# Editing an antibody Fv against ribosomal protein bS6

The target was small ribosomal subunit protein bS6 from Spirochaetaceae: MRTYEAACVFKAEEEKYQASREEVLKVLKELGAESIKEHDMAVRTLAYQIEGELQAHYLVFEFKMDPASAHQIEDRVKYFDDLLRILVTRQDD

The starting Fv, numbered sequentially along each chain (H: heavy, L: light; target residues unprefixed): VH: EVQLVESGGGLVQPGGSLRLSCAASGFTDDDYTMHWVRQAPGKGLEWVAGIYVSSDFTYYADSVKGRFTISADTSKNTAYLQMNSLRAEDTAVYYCARDQGEYFSAFEYWGQGTLVTVSS VL: DIQMTQSPSSLSASVGDRVTITCRASQFDIFGEAAWYQQKPGKAPKLLIYGADKLASGVPSRFSGSGSGTDFTLTISSLQPEDFATYYCQQSFFFRATFGQGTKVEIK

Predicted starting complex, target first:
């Protein structure tokens, strides 16, 4: 078990944000995430359009997970239409 | 009008600890990030740590992760940098900085810096 | 981690010259933007450019920024005596900032 962060960029519309947030959270739980914490970074202006969006809702999930499972996160969420970008990073050595 | 003032710098031995403070005044916005950026003598700028005050989310450069802790007390408009296990290479002027509000990546407001010297 | 490489490390130019400083990120960032700072000896850095091409408040219009992705440029269209300083590019990657190594501009 290692500590990870999943930095997520969601569409800014509230209903789309909440639905896609819940989809990502479900994937994290299915992959065995423990001690999940959410850091809401609010709606921000994007420097470049992403899929036609000029704003996005930024959220960071912090959690503990087995490294093999954490490697699967990005593939499991890559077709979520309202998740514009995700980056998973390991926070402990 | 708006101002950031660092304090707490000084001389410390390797392995020691020091706590820096960054007092902010004149700001009316309460949704921001605060950062520490250091500059070793004769060297360039190195970002050290940041905090998004609204969610208490913290982030660190790899060179200080595990040794330094950034925090904020929004009731006092003050950010802190707790520096533990100090090394000679941590010797620098430490600036606090604040984003310009629209983008996280641009530091519009800077203090004048506080010197930390780590030597035996 | 993203590394930012500035070029050149130093330059010497005359008043009125057009000066160009470049900055390259080691990998793409989803924000895709850069900031540029000016620093004079003994002073804190001063923001010049944010969002790759947006001029910060109070900065003379002779300063401009351009670029996207991994390649960014700061241009001073007509160098003035007060522009001797060290210039830093900076990019963030999901809230982590990274500075270039700096470019010293000398007026001569």
């Amino acid at each position: 078990m290692r500590t990870y962060e999943a930095a997520c960029v969601f569409k800014a519309e509230e209903e789309k944000y909440q639905a896609s947030r819940e989809e990502v959270l479900k994937v994290l739980k299915e992959l065995g995430a423990e001690s999940i914490k959410e850091h809401d970074m609010a709606v921000r202006t994007l420097a470049y359009q992403i899929e036609g969006e000029l704003q996005a809702h930024y959220l960071v999930f912090e959690f503990k997970m087995d490294p093999a499972s954490a490697h699967q996160i990005e593939d499991r969420v890559k077709y979520f239409d309202d998740l514009l970008r995700i980056l998973v990073t390991r926070q402990d050595d | 009008e708006v101002q950031l003032v660092e304090s707490g710098g000084g001389l410390v031995q390797p392995g020691g600890s020091l706590r820096l403070s960054c007092a902010a005044s004149g700001f009316t916005d309460d949704d921001y990030t605060m950062h520490w950026v250091r500059q070793a003598p004769g060297k360039g700028l190195e970002w050290v740590a940041g905090i998004y005050v609204s969610s208490d989310f913290t982030y660190y450069a790899d060179s200080v992760k595990g040794r330094f802790t950034i925090s904020a007390d929004t009731s006092k408009n003050t950010a802190y940098l707790q520096m533990n296990s100090l090394r000679a290479e941590d010797t620098a002027v430490y600036y606090c900085a604040r984003d310009q509000g629209e983008y996280f990546s641009a530091f519009e407001y800077w203090g004048q810096g506080t010197l930390v010297t780590v030597s035996s | 981690d993203i590394q930012m490489t500035q070029s050149p490390s130093s330059l010497s130019a005359s008043v009125g010259d057009r000066v160009t400083i470049t900055c390259r990120a080691s990998q793409f960032d989803i924000f895709g933007e850069a900031a540029w700072y000016q620093q004079k000896p003994g002073k804190a850095p001063k923001l010049l450019i944010y969002g790759a091409d947006k001029l910060a408040s109070g900065v003379p219009s002779r300063f401009s920024g351009s670029g996207s992705g991994t390649d960014f440029t700061l241009t001073i269209s007509s160098l003035q005596p007060e522009d001797f300083a060290t210039y830093y590019c900076q990019q963030s990657f999901f809230f982590r900032a990274t500075f270039g190594q700096g470019t010293k501009v000398e007026i001569k």

All structures were predicted, and effects on binding were computed from them rather than measured.

## The heavy-chain loops around the target's Arg44

The first round put valine in place of H:Tyr52, threonine in place of H:Val53 and glycine in place of H:Tyr103, and was predicted to be deleterious. H:Tyr52 had rested against Met41 and Arg44, hydrogen bonding to the latter, while H:Tyr103 had covered Ala47. Removing both rings may have cost too much surface, but the variant could not be docked reliably.

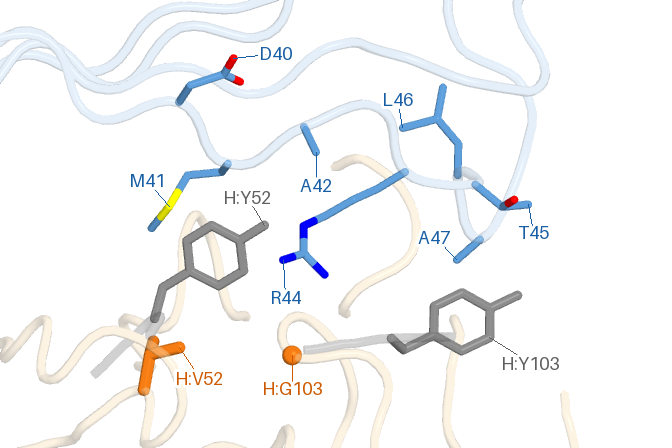
Valine in place of H:Tyr52 and glycine in place of H:Tyr103 near Met41, Arg44 and Ala47, with old side chains gray, new ones orange and target residues blue. These views use one predicted model apiece and draw its polar contacts as dashes; some don't hold up in repeat predictions, and the text doesn't count them.

Round 2 combined tryptophan in place of H:Tyr52, glutamine in place of H:Gly101 and serine in place of L:Arg96. The calculation strongly disfavored it. The latter two positions had only grazed the target, and with the new binding mode uncertain, contacts could not explain the loss.

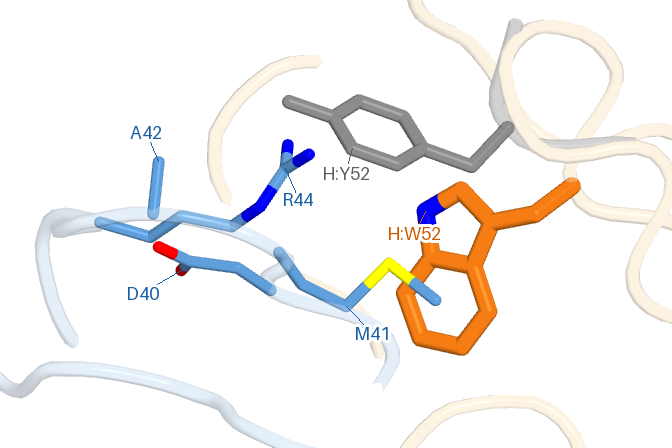
Tryptophan in place of H:Tyr52, near Met41 and Arg44.

Glutamine in place of H:Asp31, histidine in place of H:Phe57 and threonine in place of L:Phe93 were together predicted to be neutral. A salt bridge to Arg44 became a backbone hydrogen bond, and the threonine still touched Leu87. The histidine gave up packing against Met41 and Val60 but hydrogen bonded to Glu5 and His39, so gains and losses may have cancelled. The starting design remained the running best.

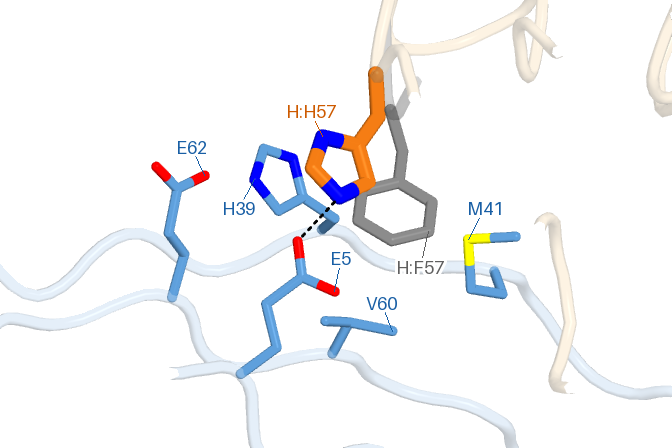
Histidine in place of H:Phe57, with Glu5, His39, Met41 and Val60.

## The light-chain loops and their heavy-chain neighbors

Round 4 tried isoleucine in place of both L:Phe31 and L:Phe94, with glutamine in place of L:Arg96. Predicted binding was about unchanged. L:Ile31 settled against Ile50 and Arg85, while L:Ile94 kept Ala7 and traded Val9 for Met41 and Tyr58. This greasy patch seemed to accept branched side chains as well as rings.

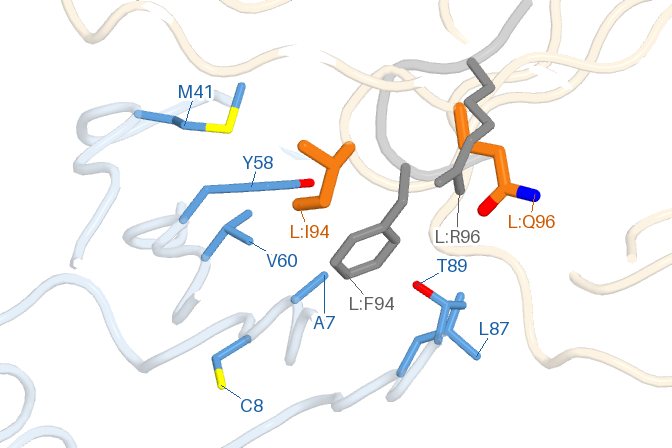
Isoleucine in place of L:Phe94 and glutamine in place of L:Arg96, with Ala7, Met41, Tyr58, Leu87 and Thr89.

With asparagine in place of H:Tyr52, threonine in place of H:Ser55 and glycine in place of L:Phe31, the Fv was predicted to bind more weakly. The shorter asparagine reached Met41 but not Arg44. The other two positions were marginal contacts before and after.

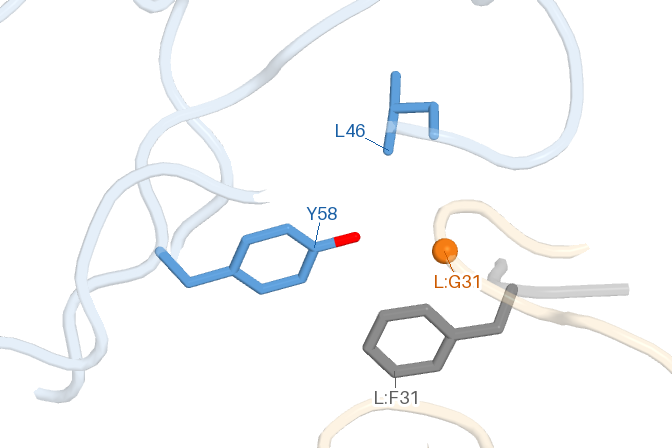
Glycine in place of L:Phe31, near Leu46 and Tyr58.

Round 6 brought histidine in place of H:Glu102, aspartate in place of L:Phe93 and glycine in place of L:Arg96, and was predicted to be highly deleterious. A carboxylate would be a poor partner for Leu87, where the phenylalanine had rested, though no dependable structure emerged to test that idea.

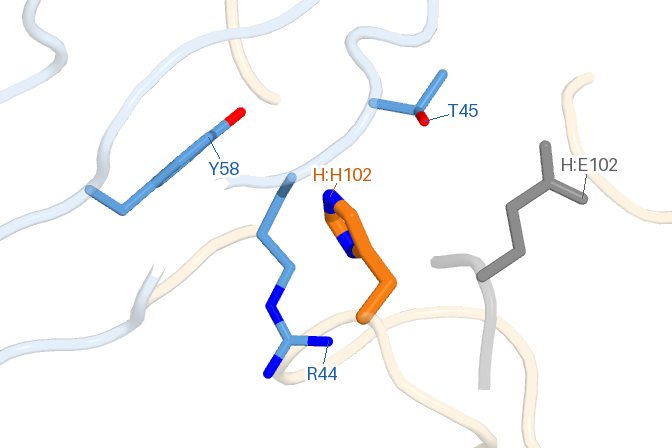
Histidine in place of H:Glu102, overlaid on the earlier design's pose near Arg44, Thr45 and Tyr58.

Histidine in place of H:Phe57, tyrosine in place of H:Phe104 and tryptophan in place of L:Phe93 were disfavored as a set. The original rings had covered the Met41 area, Arg44 and Leu87, respectively, and their replacements could not be placed with confidence. The same histidine had appeared in a neutral round, which cast some suspicion on the two enlarged rings.

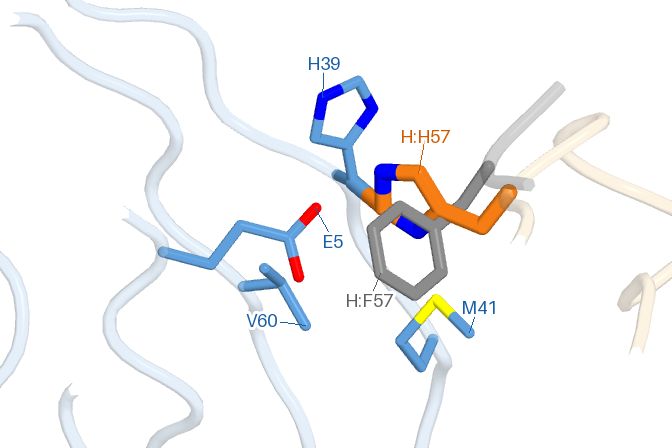
Histidine in place of H:Phe57, beside Glu5, His39, Met41 and Val60.

Round 8 made a single edit, methionine in place of L:Gly32. This variant was predicted to bind much more tightly and became the running best. The methionine only brushed Ala47 and Tyr48, and the glycine's backbone hydrogen bond to Tyr48 disappeared, so local contacts did not explain the gain.

Farther away, hydrogen bonds formed from H:Ser55 to His39, H:Lys65 to Gln91 and H:Glu102 to Thr45. Meanwhile, Arg44 lost its salt bridge with H:Asp31 and its hydrogen bond with H:Tyr52. Replacing a flexible glycine may have altered the loop and reseated the Fv.

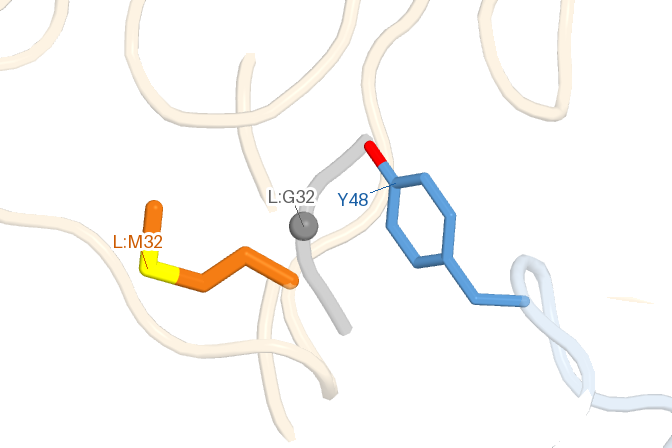
Methionine in place of L:Gly32, next to Tyr48.

## The rings along the target's strands

Building on L:Met32, round 9 introduced phenylalanine in place of H:Tyr52, tyrosine in place of H:Ser55 and proline in place of H:Phe104. It was strongly disfavored. The Fv shifted, with H:Tyr55 leaving the serine's site at His39 and Asp40 for Met41 and Arg44, and H:Pro104 meeting Tyr48 instead of Arg44 and Tyr58. The H:Asp31 salt bridge returned, but apparently could not offset the lost bonds to His39, Thr45 and Gln91.

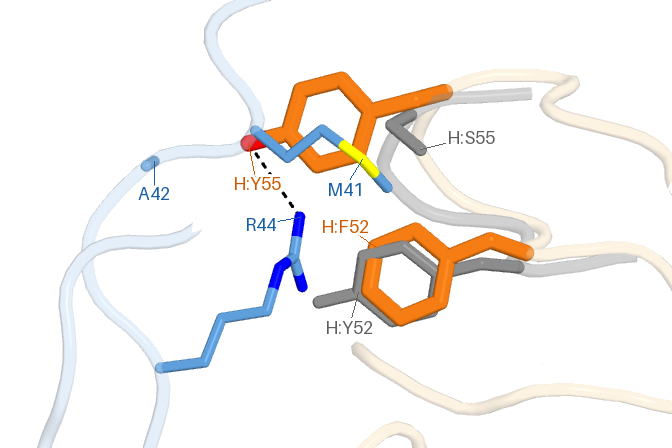
Tyrosine in place of H:Ser55 and phenylalanine in place of H:Tyr52 near Met41 and Arg44, with the old binder overlaid on the new pose.

Much weaker binding was predicted for proline in place of H:Tyr52, isoleucine in place of H:Phe57 and tyrosine in place of L:Ile30. H:Pro52 still met Met41, but H:Ile57 lost Glu5 and Met41, and L:Tyr30 only skimmed Tyr48 and Ile50, where the isoleucine had packed. The Fv again moved, breaking the bonds to His39 and Gln91.

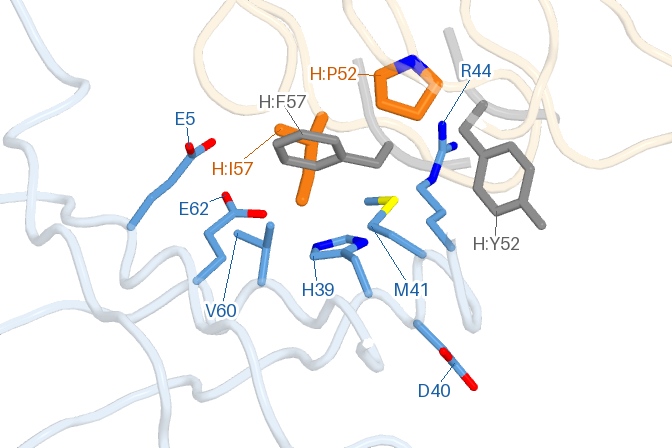
Isoleucine in place of H:Phe57 and proline in place of H:Tyr52, with Glu5, His39, Met41 and Val60.

Round 11 paired aspartate in place of H:Phe104 with tryptophan in place of L:Ile30 and leucine in place of L:Phe95. It was predicted to be strongly deleterious. The leucine kept Met41, but the tryptophan left Tyr48 and Ile50, and the aspartate hardly reached Arg44 or Tyr58. Despite the arginine nearby, no salt bridge replaced the ring's packing, and the shifted Fv also lost its bonds to His39 and Gln91.

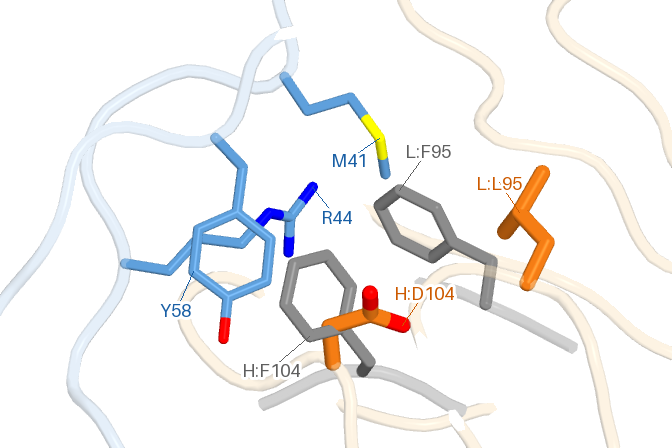
Aspartate in place of H:Phe104 and leucine in place of L:Phe95, near Met41, Arg44 and Tyr58.

Proline in place of L:Phe94, tested alone, was disfavored. It kept Ala7 and picked up Leu87 but lost Val9 and Tyr58. Its compact ring probably filled this patch poorly, and it may also have constrained the loop.

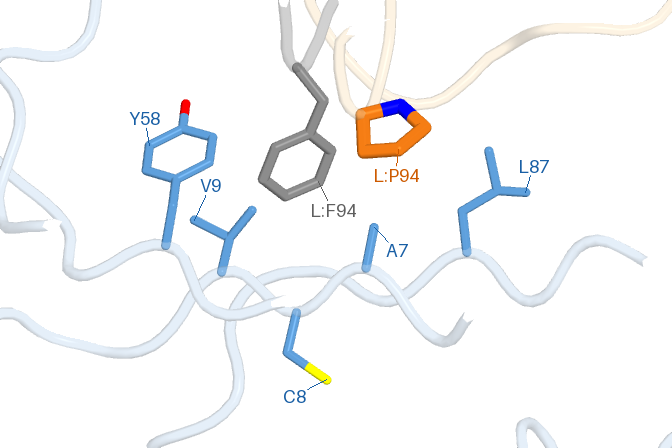
Proline in place of L:Phe94, with Ala7, Val9, Tyr58 and Leu87.

Round 13 put tyrosine in place of H:Phe57, serine in place of H:Gly101 and proline in place of L:Ile30. The combination was predicted to be beneficial and became the running best. The tyrosine preserved the ring's packing against Glu5, His39, Met41 and Val60 while adding a hydrogen bond to Glu5, a good match for a greasy site with a polar rim. H:Ser101 retained a backbone bond to Arg44, and L:Pro30 exchanged packing for a backbone bond to Tyr48. No edit could be credited individually.

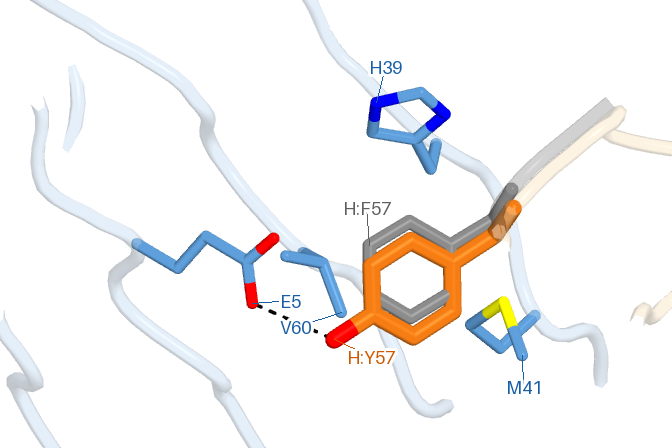
Tyrosine in place of H:Phe57, with Glu5, His39, Met41 and Val60.

On that background came methionine in place of H:Phe104, leucine in place of L:Phe94 and serine in place of L:Ala97. The calculation favored them, and all three joined the running best. The methionine kept Tyr58 but left Arg44. The leucine held Ala7 and Leu87 and exchanged Val9 and Arg85 for Tyr58, while the serine made no lasting contact.

Elsewhere, H:Ser55 bonded to the Asp40 backbone and H:Tyr103 gained Leu46 and Ala47, although H:Ser101 released Arg44. The more flexible side chains may have let neighboring loops settle closer.

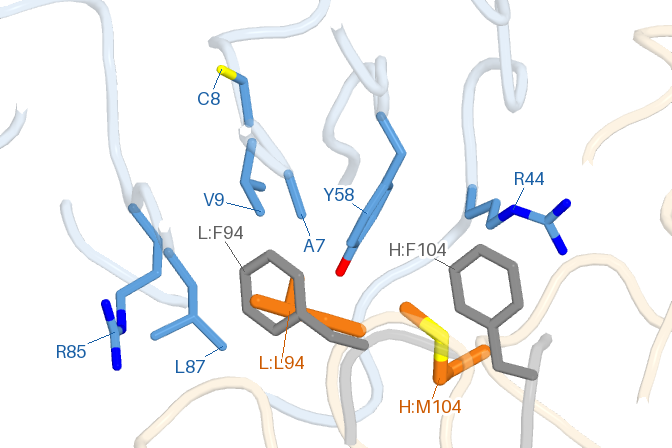
Leucine in place of L:Phe94 and methionine in place of H:Phe104, with Ala7, Val9, Arg44, Tyr58 and Leu87.

## Charges near the target's arginines

Round 15 tried tryptophan in place of L:Asp29, aspartate in place of L:Glu33 and methionine in place of L:Phe95. Predicted binding was far weaker. The tryptophan swapped a salt bridge with Arg85 for packing on Leu87, and the shorter acid lost the hydrogen bond to the Ala47 backbone. The methionine made no stable contact where the ring had covered Met41, Tyr58 and Val60. Any of these losses could have contributed.

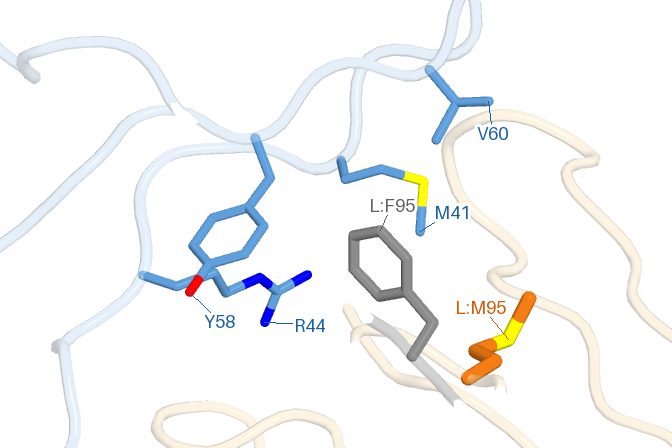
Methionine in place of L:Phe95, near Met41, Tyr58 and Val60.

Arginine in place of H:Tyr52, asparagine in place of H:Asp56 and serine in place of L:Asp29 were heavily disfavored. The arginine still touched Met41 but brought a positive charge close to Arg44. Neither of the other new residues held the target, so the Arg85 salt bridge was lost, and H:Ser55 also let go of His39 and Asp40.

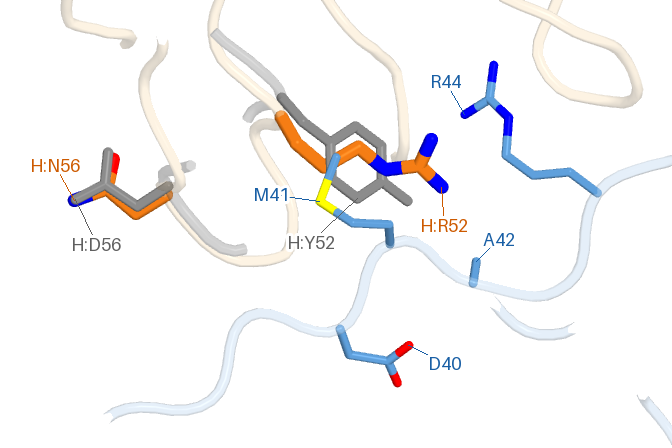
Arginine in place of H:Tyr52 and asparagine in place of H:Asp56, near Asp40, Met41 and Arg44.

Lysine in place of L:Phe93, on its own, was predicted to be deleterious. The phenylalanine had only lightly touched Arg85 and Leu87, whereas the lysine put a like charge beside Arg85. Repulsion was therefore a likelier cause than lost packing.

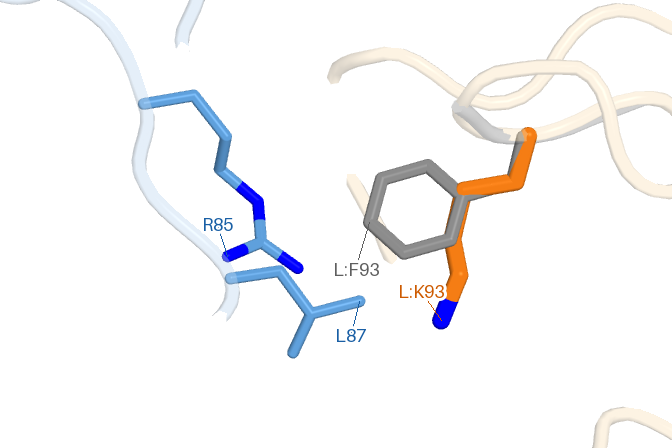
Lysine in place of L:Phe93, with Arg85 and Leu87.

## What the target wants from a binder

The best design overall came from round 14 and was predicted to bind much more tightly than the start. It carried H:Tyr57, H:Ser101, H:Met104, L:Pro30, L:Met32, L:Leu94 and L:Ser97.

Its sequence was: VH: EVQLVESGGGLVQPGGSLRLSCAASGFTDDDYTMHWVRQAPGKGLEWVAGIYVSSDYTYYADSVKGRFTISADTSKNTAYLQMNSLRAEDTAVYYCARDQSEYMSAFEYWGQGTLVTVSS VL: DIQMTQSPSSLSASVGDRVTITCRASQFDPFMEAAWYQQKPGKAPKLLIYGADKLASGVPSRFSGSGSGTDFTLTISSLQPEDFATYYCQQSFLFRSTFGQGTKVEIK

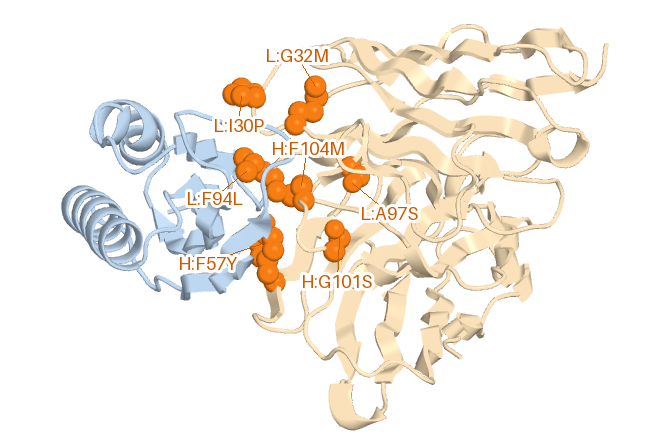
The final complex, with the target pale blue, the binder pale orange and side chains that differ from the start as orange spheres.

The predictions favored a hydrophobic center over the target's strands. Aromatic H:Tyr52, H:Tyr57 and L:Phe95 surrounded Met41, while aliphatic L:Leu94 and H:Met104 met Tyr58. L:Phe31 covered Val9, Leu46, Ile50 and Leu84, and H:Tyr103 lay along Thr45 to Ala47. Methionine in place of L:Gly32 gave the only gain traceable to one edit, apparently indirectly.

Around that center, the favored design made polar contacts through small H:Ser55 at His39 and Asp40, H:Tyr57 at Glu5 and H:Lys65 at Gln91. Acidic side chains served at H:Glu102 for Thr45, L:Glu33 for the Ala47 backbone and L:Asp29 for Arg85. Polar bonds to Arg44 appeared dispensable.

The calculation disfavored proline at L:94 and a positive charge at L:93, beside Arg85. Every round that replaced H:Tyr52, removed L:Asp29 or put a bulky ring at L:30 was also disfavored, though those edits never came alone and so remained cautions rather than firm rules.